Redesigning a nanobody against a bacterial ACT domain-containing protein

The target is a bacterial ACT domain-containing protein, and the sequence used here may be a single domain of it. ACT domains are small folds that often bind amino acids and regulate enzymes. The binder is a nanobody of 120 residues, numbered straight along its chain rather than by an antibody scheme.

Target sequence: MGGETDLSILLKTLKPILNDGIYSFHSVGSLNSIKVPLGEIEMFFREREAITLIVSQQTATKYNLSCENSFSWITLSVHSSLSAVGLTAAFSTALAKVNISCNVVSGYYHDHIFVVYSDTEGAMSELNRFNV

Starting nanobody: QVQLQESGGGLVQPGGSLRLSCAASGLISSLNVMSWYRQAPGKERELVATTYSTSPRTQYADSVKGRFTISRDNAKNTVSLQMNSLKPEDTAVYYCNLQVFGYGYTENYWGQGTQVTVSS

In silico complex, binder last:
């Protein structure tokens, strides 16, 4: 399994990248029922209750998904191993200290964080402090 | 090109007050964070207080909560730090910091620092 496992290296090289756009989380019964093209879906995850979906707010509006929440998408540019220990605890604890909810999506190459849009500045600021 | 100008440092007796100011000039995006840091001789630089451009939120180091108040004027891109009930351990060089966030990038700017000395 590729990627970095050393926590001190992960934290020193953790570079948060703010992605363009505003995003929203949705719960849907099936992907076919919403007719959103696969290329416009940032993430889906099948839970027992339903499918969790993340799309841009522009996409959500276009396909009539309610936009109850607005999020910013932040990518941690370091390539972390799926078996690395402590990285998620470190950045989620840092965000918790400033009362920012940390919604993590673990990608194959990178961890991604979705934060409430009004928390974008705070999240980016705290995550950038690891590179001090 | 962004530049930061700090002012307001000086010598004060324990229990006294000072007000630091930092003005940012240049082109600054709407997503930015202004903070005060301090560094005492022989110690690492530490975060003191933070304010945000689009949120009323503020953050403080535990050692200054209740004594220091950070505020910002977005129209003037100015941040201030009101420091009350000063203690000798507050003696340090205080630095203004500005982080500017764009899509795909972060810019980080530091002022030159202003000395605060709390001594009887």
């Amino acid at each position: 399994m590729g990627g970095e496992t050393d926590l001190s290296i992960l934290l020193k090289t953790l570079k948060p990248i703010l992605n363009d756009g505003i995003y929203s989380f949705h719960s849907v019964g099936s992907l076919n029922s919403i007719k959103v093209p696969l290329g416009e879906i940032e993430m889906f995850f099948r839970e027992r209750e339903a499918i969790t979906l993340i799309v841009s707010q522009q996409t959500a509006t276009k396909y009539n998904l309610s936009c109850e929440n607005s999020f910013s998408w932040i990518t941690l540019s370091v390539h972390s191993s799926l078996s690395a220990v402590g990285l998620t605890a470190a950045f989620s604890t840092a965000l918790a200290k400033v009362n920012i909810s940390c919604n993590v999506v673990s990608g194959y190459y990178h961890d991604h964080i979705f934060v409430v849009y009004s928390d974008t500045e705070g999240a980016m600021s705290e995550l950038n402090r690891f590179n001090v | 090109q962004v530049q930061l100008q700090e002012s307001g440092g000086g010598l004060v007796q324990p229990g006294g007050s000072l007000r630091l100011s930092c003005a940012a000039s240049g082109l600054i995006s709407s997503l930015n964070v202004m903070s005060w840091y301090r560094q005492a001789p022989g110690k690492e630089r530490e975060l003191v207080a933070t304010t945000y451009s689009t949120s009323p939120r503020t953050q403080y180091a535990d050692s200054v909560k209740g004594r220091f108040t950070i505020s910002r004027d977005n129209a003037k891109n100015t941040v201030s730090l009101q420091m009350n009930s000063l203690k000798p351990e507050d003696t340090a060089v205080y630095y203004c910091n500005l982080q500017v966030f764009g899509y795909g990038y972060t810019e980080n700017y530091w002022g030159q620092g202003t000395q605060v000395t709390v001594s009887s």

The site on the target centers on a helix running from about Thr120 to Asn131, with Glu121, Met124, Ser125, Asn128 and Arg129 facing the binder. Beside it lie the strand residues Pro16, Ile17 and Leu18, the loop residues Lys15, Asn19 and Asp20, and Val98 from another helix. The surface is mixed: acidic at Glu121, Asp119 and Asp20, basic at Arg129 and Lys15, and greasy around Leu18 and Met124. Every structure and every binding outcome described here was computed, and none was measured in a laboratory.

In the starting model, CDR1 and CDR2 of the nanobody gathered around Glu121 and Arg129, while CDR3 reached across Met124 and Asn128 to the Leu18 strand. Each trial below was made on the best design so far, called the baseline.

Trial 1 made the mutation Ser35Thr, at the end of CDR1. Ser35 hydrogen-bonded to the target's Arg129. The change is predicted to be tolerated, with no real difference in binding, and the baseline stayed as it was. Thr35 kept the hydroxyl but only grazed Arg129, and the binder's Tyr37 lost its own hydrogen bond to that arginine. The contacts do not explain why these losses cost so little.

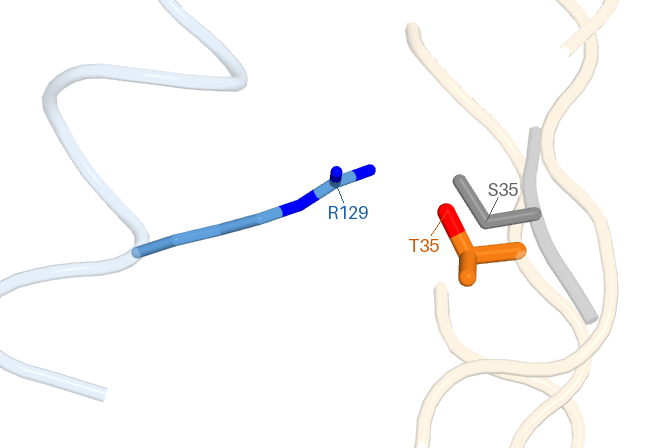
Close-up of Ser35Thr beside the target's Arg129, with the old side chain in gray, the new one in orange and the target residue in blue. These views use one predicted model apiece and draw its polar contacts as dashes; the text follows the consensus of the predictions, so the two can differ.

Trial 2 combined Gln99Leu + Thr106Asn, both in CDR3. Gln99 hydrogen-bonded to Ser125 and lay against it, and Thr106 rested on Asn128. Computed binding went up by a large margin, and this double mutant became the new baseline. Leu99 now sat against Asn128, while the Asn106 side chain hydrogen-bonded to the backbone of Pro16 and also touched Lys15. Leucine probably suits this partly buried spot because it has no polar group to satisfy, but the pair was tested together, so this trial alone cannot divide the credit.

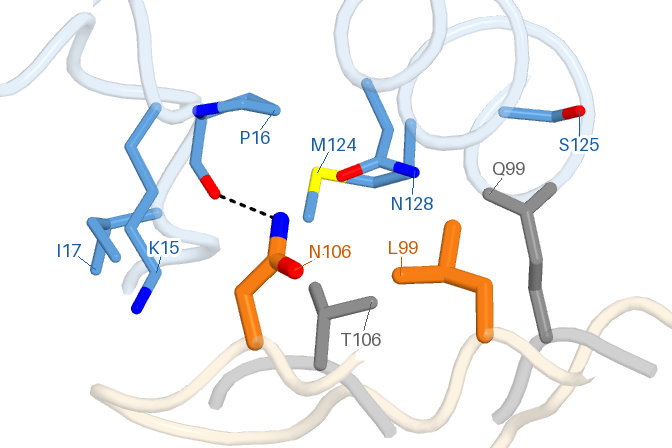
Close-up of Thr106Asn and Gln99Leu with the target's Lys15, Pro16, Ile17, Met124, Ser125 and Asn128.

Trial 3 tested Asn108Gln, near the end of CDR3, where the Asn108 side chain hydrogen-bonded to Asn128 on the target helix. By the model, the variant is neither more nor less likely to bind, so the baseline was kept. Gln108 bonded to the backbone of Asn128 instead, and the neighboring Asn106 picked up a hydrogen bond to Asn128. One amide had replaced another, which may be why little changed.

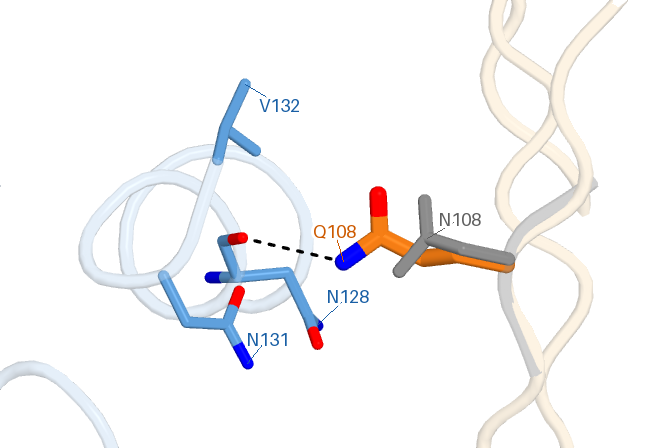
Close-up of Asn108Gln with the target's Asn128, Asn131 and Val132.

Trial 4 made Asn106Thr, returning this CDR3 position to its starting residue. Asn106 touched Lys15 and used its side chain to hydrogen-bond to the backbone of Pro16. The swap is expected to leave binding about level, and the baseline did not change. Thr106 kept both contacts and added a backbone hydrogen bond to Lys15; both residues are small and polar, which probably makes them interchangeable here. Because this variant is the starting design plus Gln99Leu alone, it also suggests that most of the gain in trial 2 came from Leu99.

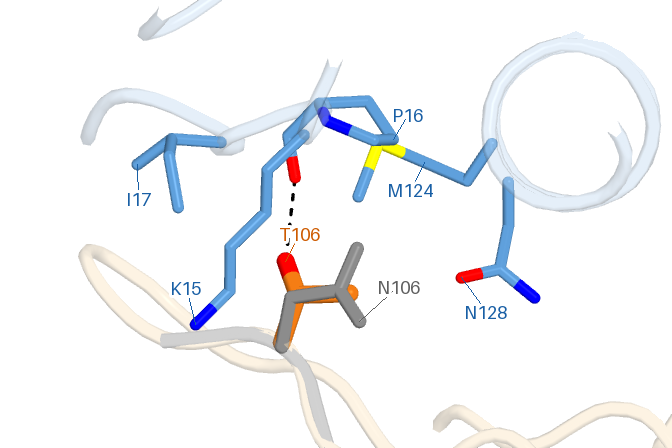
Close-up of Asn106Thr with the target's Lys15, Pro16, Ile17, Met124 and Asn128.

Trial 5 made Arg57Tyr, at the far end of CDR2. Arg57 formed a salt bridge with the target's Asp119. The variant is expected to be a weaker binder, by a plain margin, and it was dropped. Tyr57 settled into no lasting contact with the target. The likely reason is charge: tyrosine is neutral and cannot pair with an aspartate as arginine does.

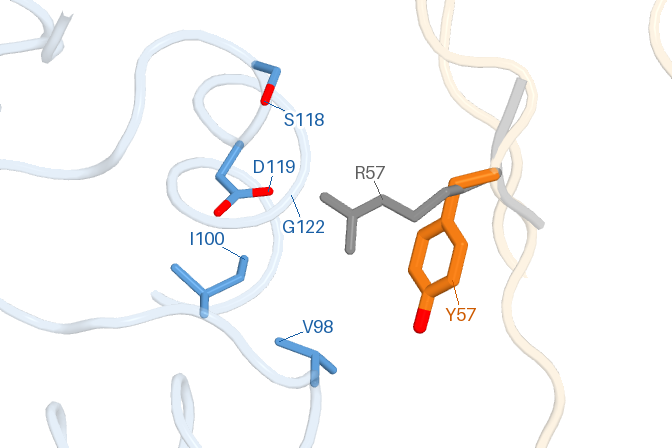
Close-up of Arg57Tyr with the target's Val98, Ile100, Ser118, Asp119 and Gly122.

Trial 6 paired Thr54Val in CDR2 with Gly104Asp in CDR3. Thr54 held Glu121 through both its backbone and its side chain, and Gly104 shared a backbone-to-backbone hydrogen bond with Leu18. Predicted binding came out about even, and the baseline stood. Val54 lost the side-chain hydrogen bond but kept the backbone one and lay against Glu121, Asp104 kept its backbone bond to Leu18, and Arg57 gained a hydrogen bond to the backbone of Val98. The surviving backbone bonds probably account for the tolerance, though two opposing effects could also have canceled.

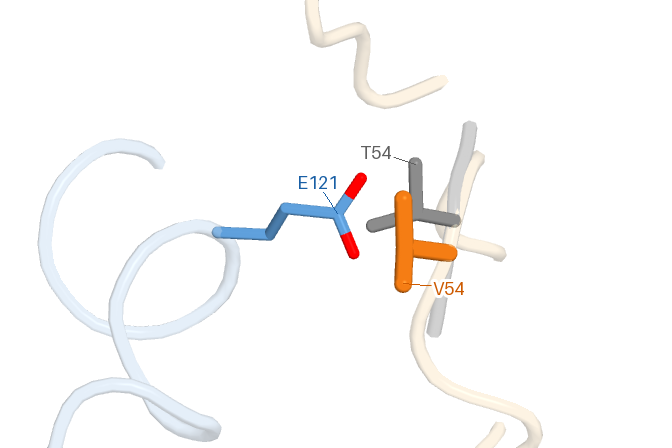
Close-up of Thr54Val with the target's Glu121.

Trial 7 joined Tyr52Lys in CDR2 to Tyr103His in CDR3. Tyr52 lay over Glu121 and Gly122, and Tyr103 covered Asn19 and Asp20 in the target's loop. The pair is predicted to be severely damaging, and the baseline was retained. The model could not place the variant reliably, so there are no new contacts to interpret. Losing the aromatic ring at position 52 is a plausible cause, but the two mutations were not separated.

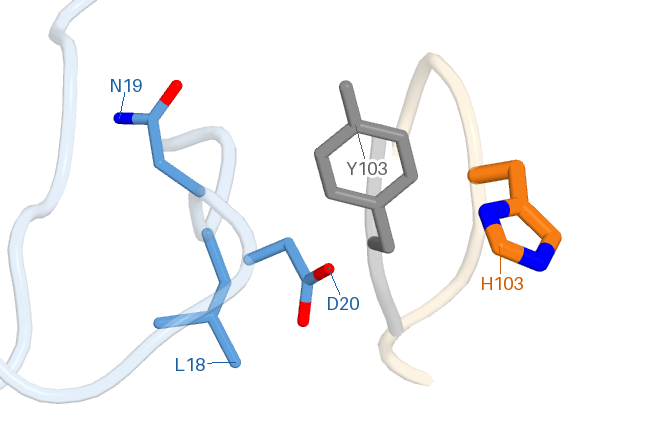
Close-up of Tyr103His, with the variant laid onto the earlier design's pose, beside the target's Leu18, Asn19 and Asp20.

Trial 8 combined Val33Ile in CDR1 with Tyr103Thr in CDR3. Val33 rested on Ser125, and Tyr103 on Asn19 and Asp20. The double mutant is less likely to bind, by the model, and was not carried forward. Yet Ile33 touched both Glu121 and Ser125, Thr103 hydrogen-bonded to Asp20, Tyr52 reached Ser125, and Gln59 gained a hydrogen bond to Arg129. Only the contact with Asn19 was lost, so the contacts do not explain the drop, nor do they show which mutation caused it.

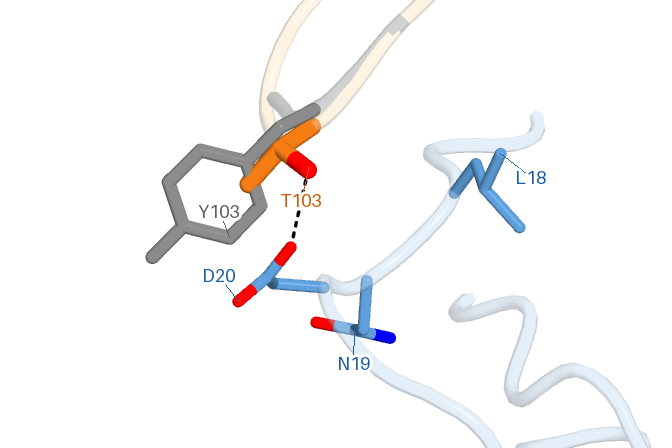
Close-up of Tyr103Thr with the target's Leu18, Asn19 and Asp20.

Trial 9 made Thr50Leu + Gln59Asn, both in CDR2. Thr50 hydrogen-bonded to Arg129, while Gln59 made only light contact with Val98 and Glu126. Computed binding went down, by a plain amount, and the baseline was kept. Leu50 merely brushed Ser125, Asn59 behaved much like Gln59, and hydrogen bonds from Tyr37 to Arg129 and from the backbone of Ser55 to Glu121 disappeared. Leucine's inability to hydrogen-bond to the charged arginine is the likeliest cost, although Gln59Asn was not tested alone.

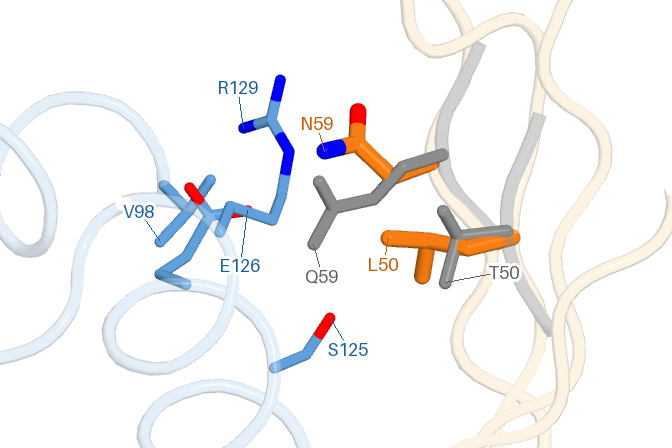
Close-up of Gln59Asn and Thr50Leu with the target's Val98, Ser125, Glu126 and Arg129.

Trial 10 changed two aromatic residues of CDR3, Phe101Gln + Tyr103Ser. Phe101 was wedged among Leu18, Glu121 and Met124, and Tyr103 covered Asn19 and Asp20. The variant is expected to be a far weaker binder, so the baseline held. Neither new side chain could be placed with confidence. Losing aromatic surface is a reasonable explanation, but this trial does not say which residue mattered more.

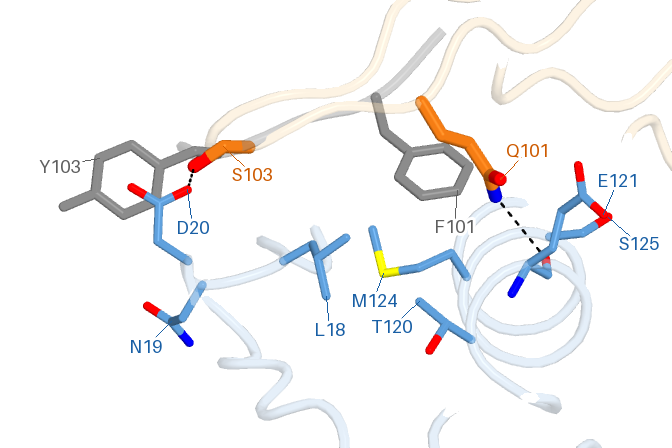
Close-up of Phe101Gln and Tyr103Ser with the target's Leu18, Asn19, Asp20, Thr120, Glu121, Met124 and Ser125.

Trial 11 made Phe101Gln alone, removing the same contacts with Leu18, Glu121 and Met124 while leaving Tyr103 in place. The single mutation is predicted to be badly damaging, and it was rejected. Again the model found no dependable arrangement at the interface. Glutamine is polar and lacks the ring, so it is probably a poor partner for Leu18 and Met124. This one change is enough for a large loss, whatever Tyr103Ser added in trial 10.

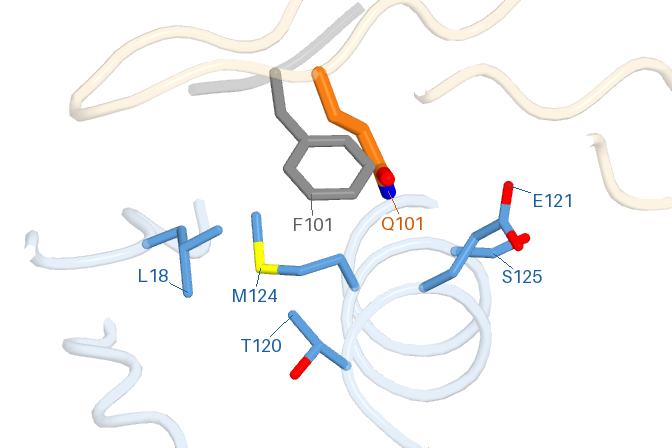
Close-up of Phe101Gln with the target's Leu18, Thr120, Glu121, Met124 and Ser125.

Trial 12 swapped two leucines for isoleucine, Leu31Ile in CDR1 + Leu99Ile in CDR3. Leu31 lay against Glu121 and Leu99 against Asn128. By the model, the variant is much less likely to bind, and the baseline was unchanged. Both isoleucines nevertheless kept their predecessors' contacts, and Asn106 even gained a hydrogen bond to Asn128. The contacts offer no explanation, and neither swap was tried separately.

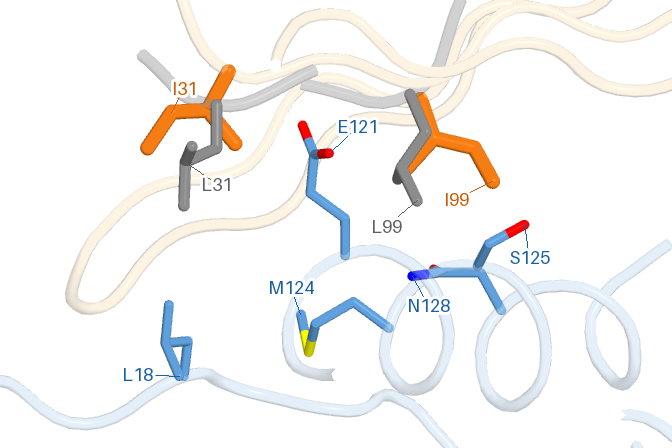
Close-up of Leu99Ile and Leu31Ile with the target's Leu18, Glu121, Met124, Ser125 and Asn128.

Trial 13 made Thr54Lys + Ser55Pro, neighbors in CDR2. Thr54 bonded to Glu121 through backbone and side chain, and Ser55 through its backbone. The pair is predicted to be advantageous, by a plain margin, and became the new baseline. Lys54 kept its backbone bond to Glu121, and Pro55 moved against Ser118. Val33 shifted from Ser125 to Glu121, and Tyr52 reached Ser125, while the Ser53 side-chain bond to Glu121 and the Arg57 salt bridge with Asp119 were lost. A positive lysine near the negative Glu121 probably helps, but the share owed to Pro55 is unknown.

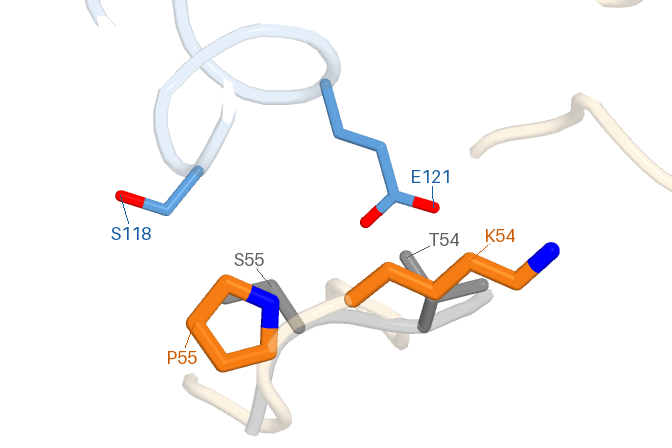
Close-up of Thr54Lys and Ser55Pro with the target's Ser118 and Glu121.

Trial 14 combined Lys54Met in CDR2 with Glu107Pro in CDR3. Lys54 held Glu121 through its backbone, and Glu107 had no lasting contact with the target. Computed binding fell sharply, and the baseline stayed. Met54 kept the backbone bond and touched Tyr117, and Leu31 now met Glu121. However, Tyr37 lost Val132, Phe101 lost Leu18, and Gly104 lost its backbone bond to Leu18. Removing the lysine's charge near Glu121 may have hurt, but two of the lost contacts lie in the loop that carries Pro107, and the mutations were not separated.

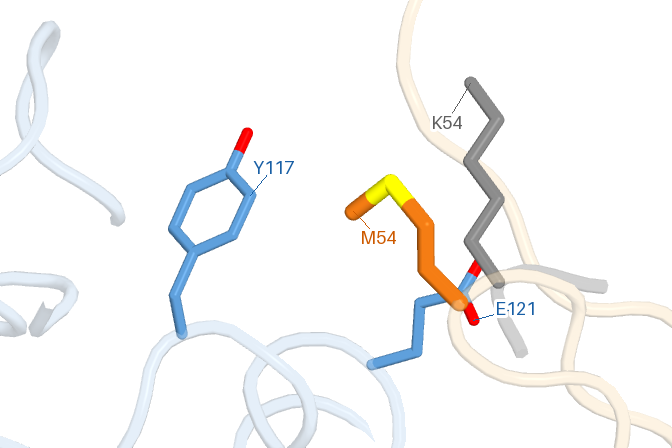
Close-up of Lys54Met with the target's Tyr117 and Glu121.

Trial 15 tested Asn108Gln again, now on the baseline carrying Lys54 and Pro55. As before, the Asn108 side chain hydrogen-bonded to Asn128. This time the variant is expected to be a stronger binder, by a plain margin, and it became the baseline. Gln108 bonded to the backbone of Asn128, and Asn106 gained a hydrogen bond to Asn128. These are the same changes seen in trial 3, so the contacts do not show why the mutation helped only in the later design.

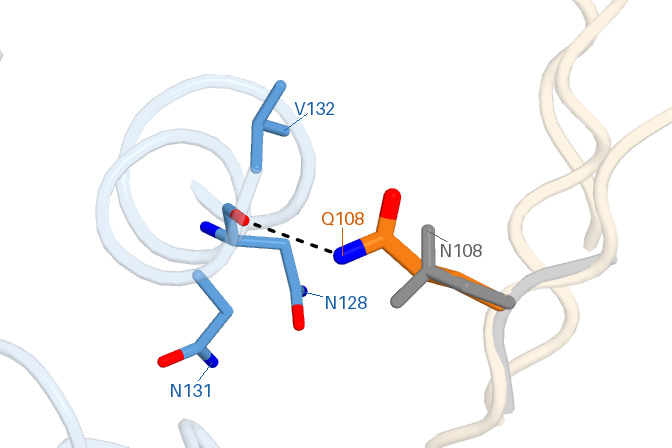
Close-up of Asn108Gln with the target's Asn128, Asn131 and Val132.

Trial 16 paired Ser53Lys in CDR2 with Tyr103Asn in CDR3. Ser53 bonded to Glu121 through its backbone, and Tyr103 covered Asn19 and Asp20. The pair is predicted to be tolerated, with no meaningful shift, and the baseline was left in place. Lys53 kept the backbone bond, but Asn103 only skimmed Leu18 and Asp20, and backbone bonds from Gly104 to Leu18 and from Asn106 to Lys15 were lost. Lysine's positive charge near Glu121 may have offset those losses, though the trial cannot confirm it.

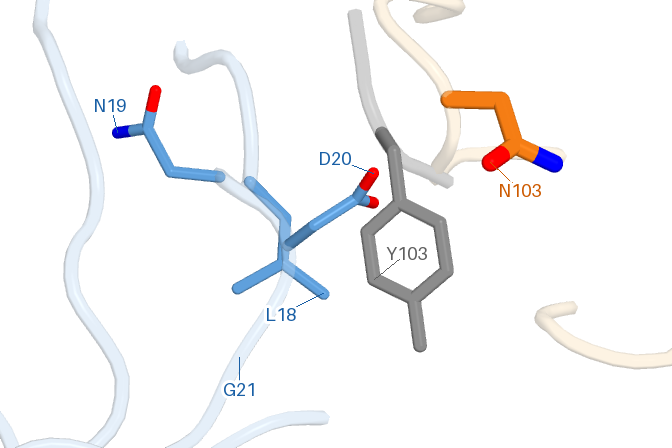
Close-up of Tyr103Asn with the target's Leu18, Asn19, Asp20 and Gly21.

The best design overall was therefore the one from trial 15, carrying Thr54Lys, Ser55Pro, Gln99Leu, Thr106Asn and Asn108Gln. It is predicted to bind far better than the starting nanobody, and its interface is modeled with confidence, though whether it truly binds is unknown.

Final nanobody: QVQLQESGGGLVQPGGSLRLSCAASGLISSLNVMSWYRQAPGKERELVATTYSKPPRTQYADSVKGRFTISRDNAKNTVSLQMNSLKPEDTAVYYCNLLVFGYGYNEQYWGQGTQVTVSS

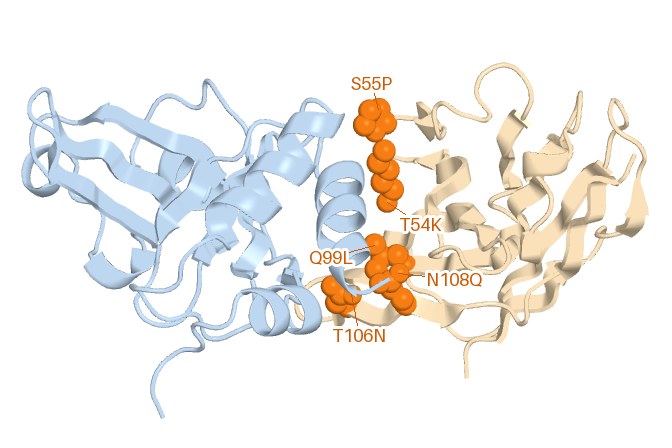
The whole final complex, with the target in pale blue, the binder in pale orange and the side chains that differ from the start as orange spheres.

What this target wants, as far as the predictions go, is a CDR3 with a greasy center and polar edges, supported by a CDR2 that answers the target's charges. Position 101 has the clearest demand: they favor phenylalanine against Leu18 and Met124, and glutamine alone was enough for a large loss. Position 99 favors leucine over glutamine; isoleucine is best avoided, though it was tested only alongside Leu31Ile. Position 106 accepts asparagine or threonine, both small and polar, near Lys15 and Pro16. Position 108 suits an amide, with glutamine favored only once Lys54 and Pro55 were present.

In CDR2, the predictions favor lysine at 54 together with proline at 55, near Glu121 and Ser118. Valine at 54 was tolerated in an earlier pair, and methionine appeared only in a damaging one. Position 50 seems to need a side chain that can hydrogen-bond to Arg129, so leucine is a poor choice. Arginine is preferred to tyrosine at 57, although its salt bridge with Asp119 was absent from the improved model of trial 13. Tyrosine at 52 is worth keeping, with the caution that its replacement by lysine was never isolated. Position 103 remains unsettled: its substitutions ranged from tolerated to severely damaging, always alongside another mutation. The surest thing to avoid is a polar side chain in place of Phe101.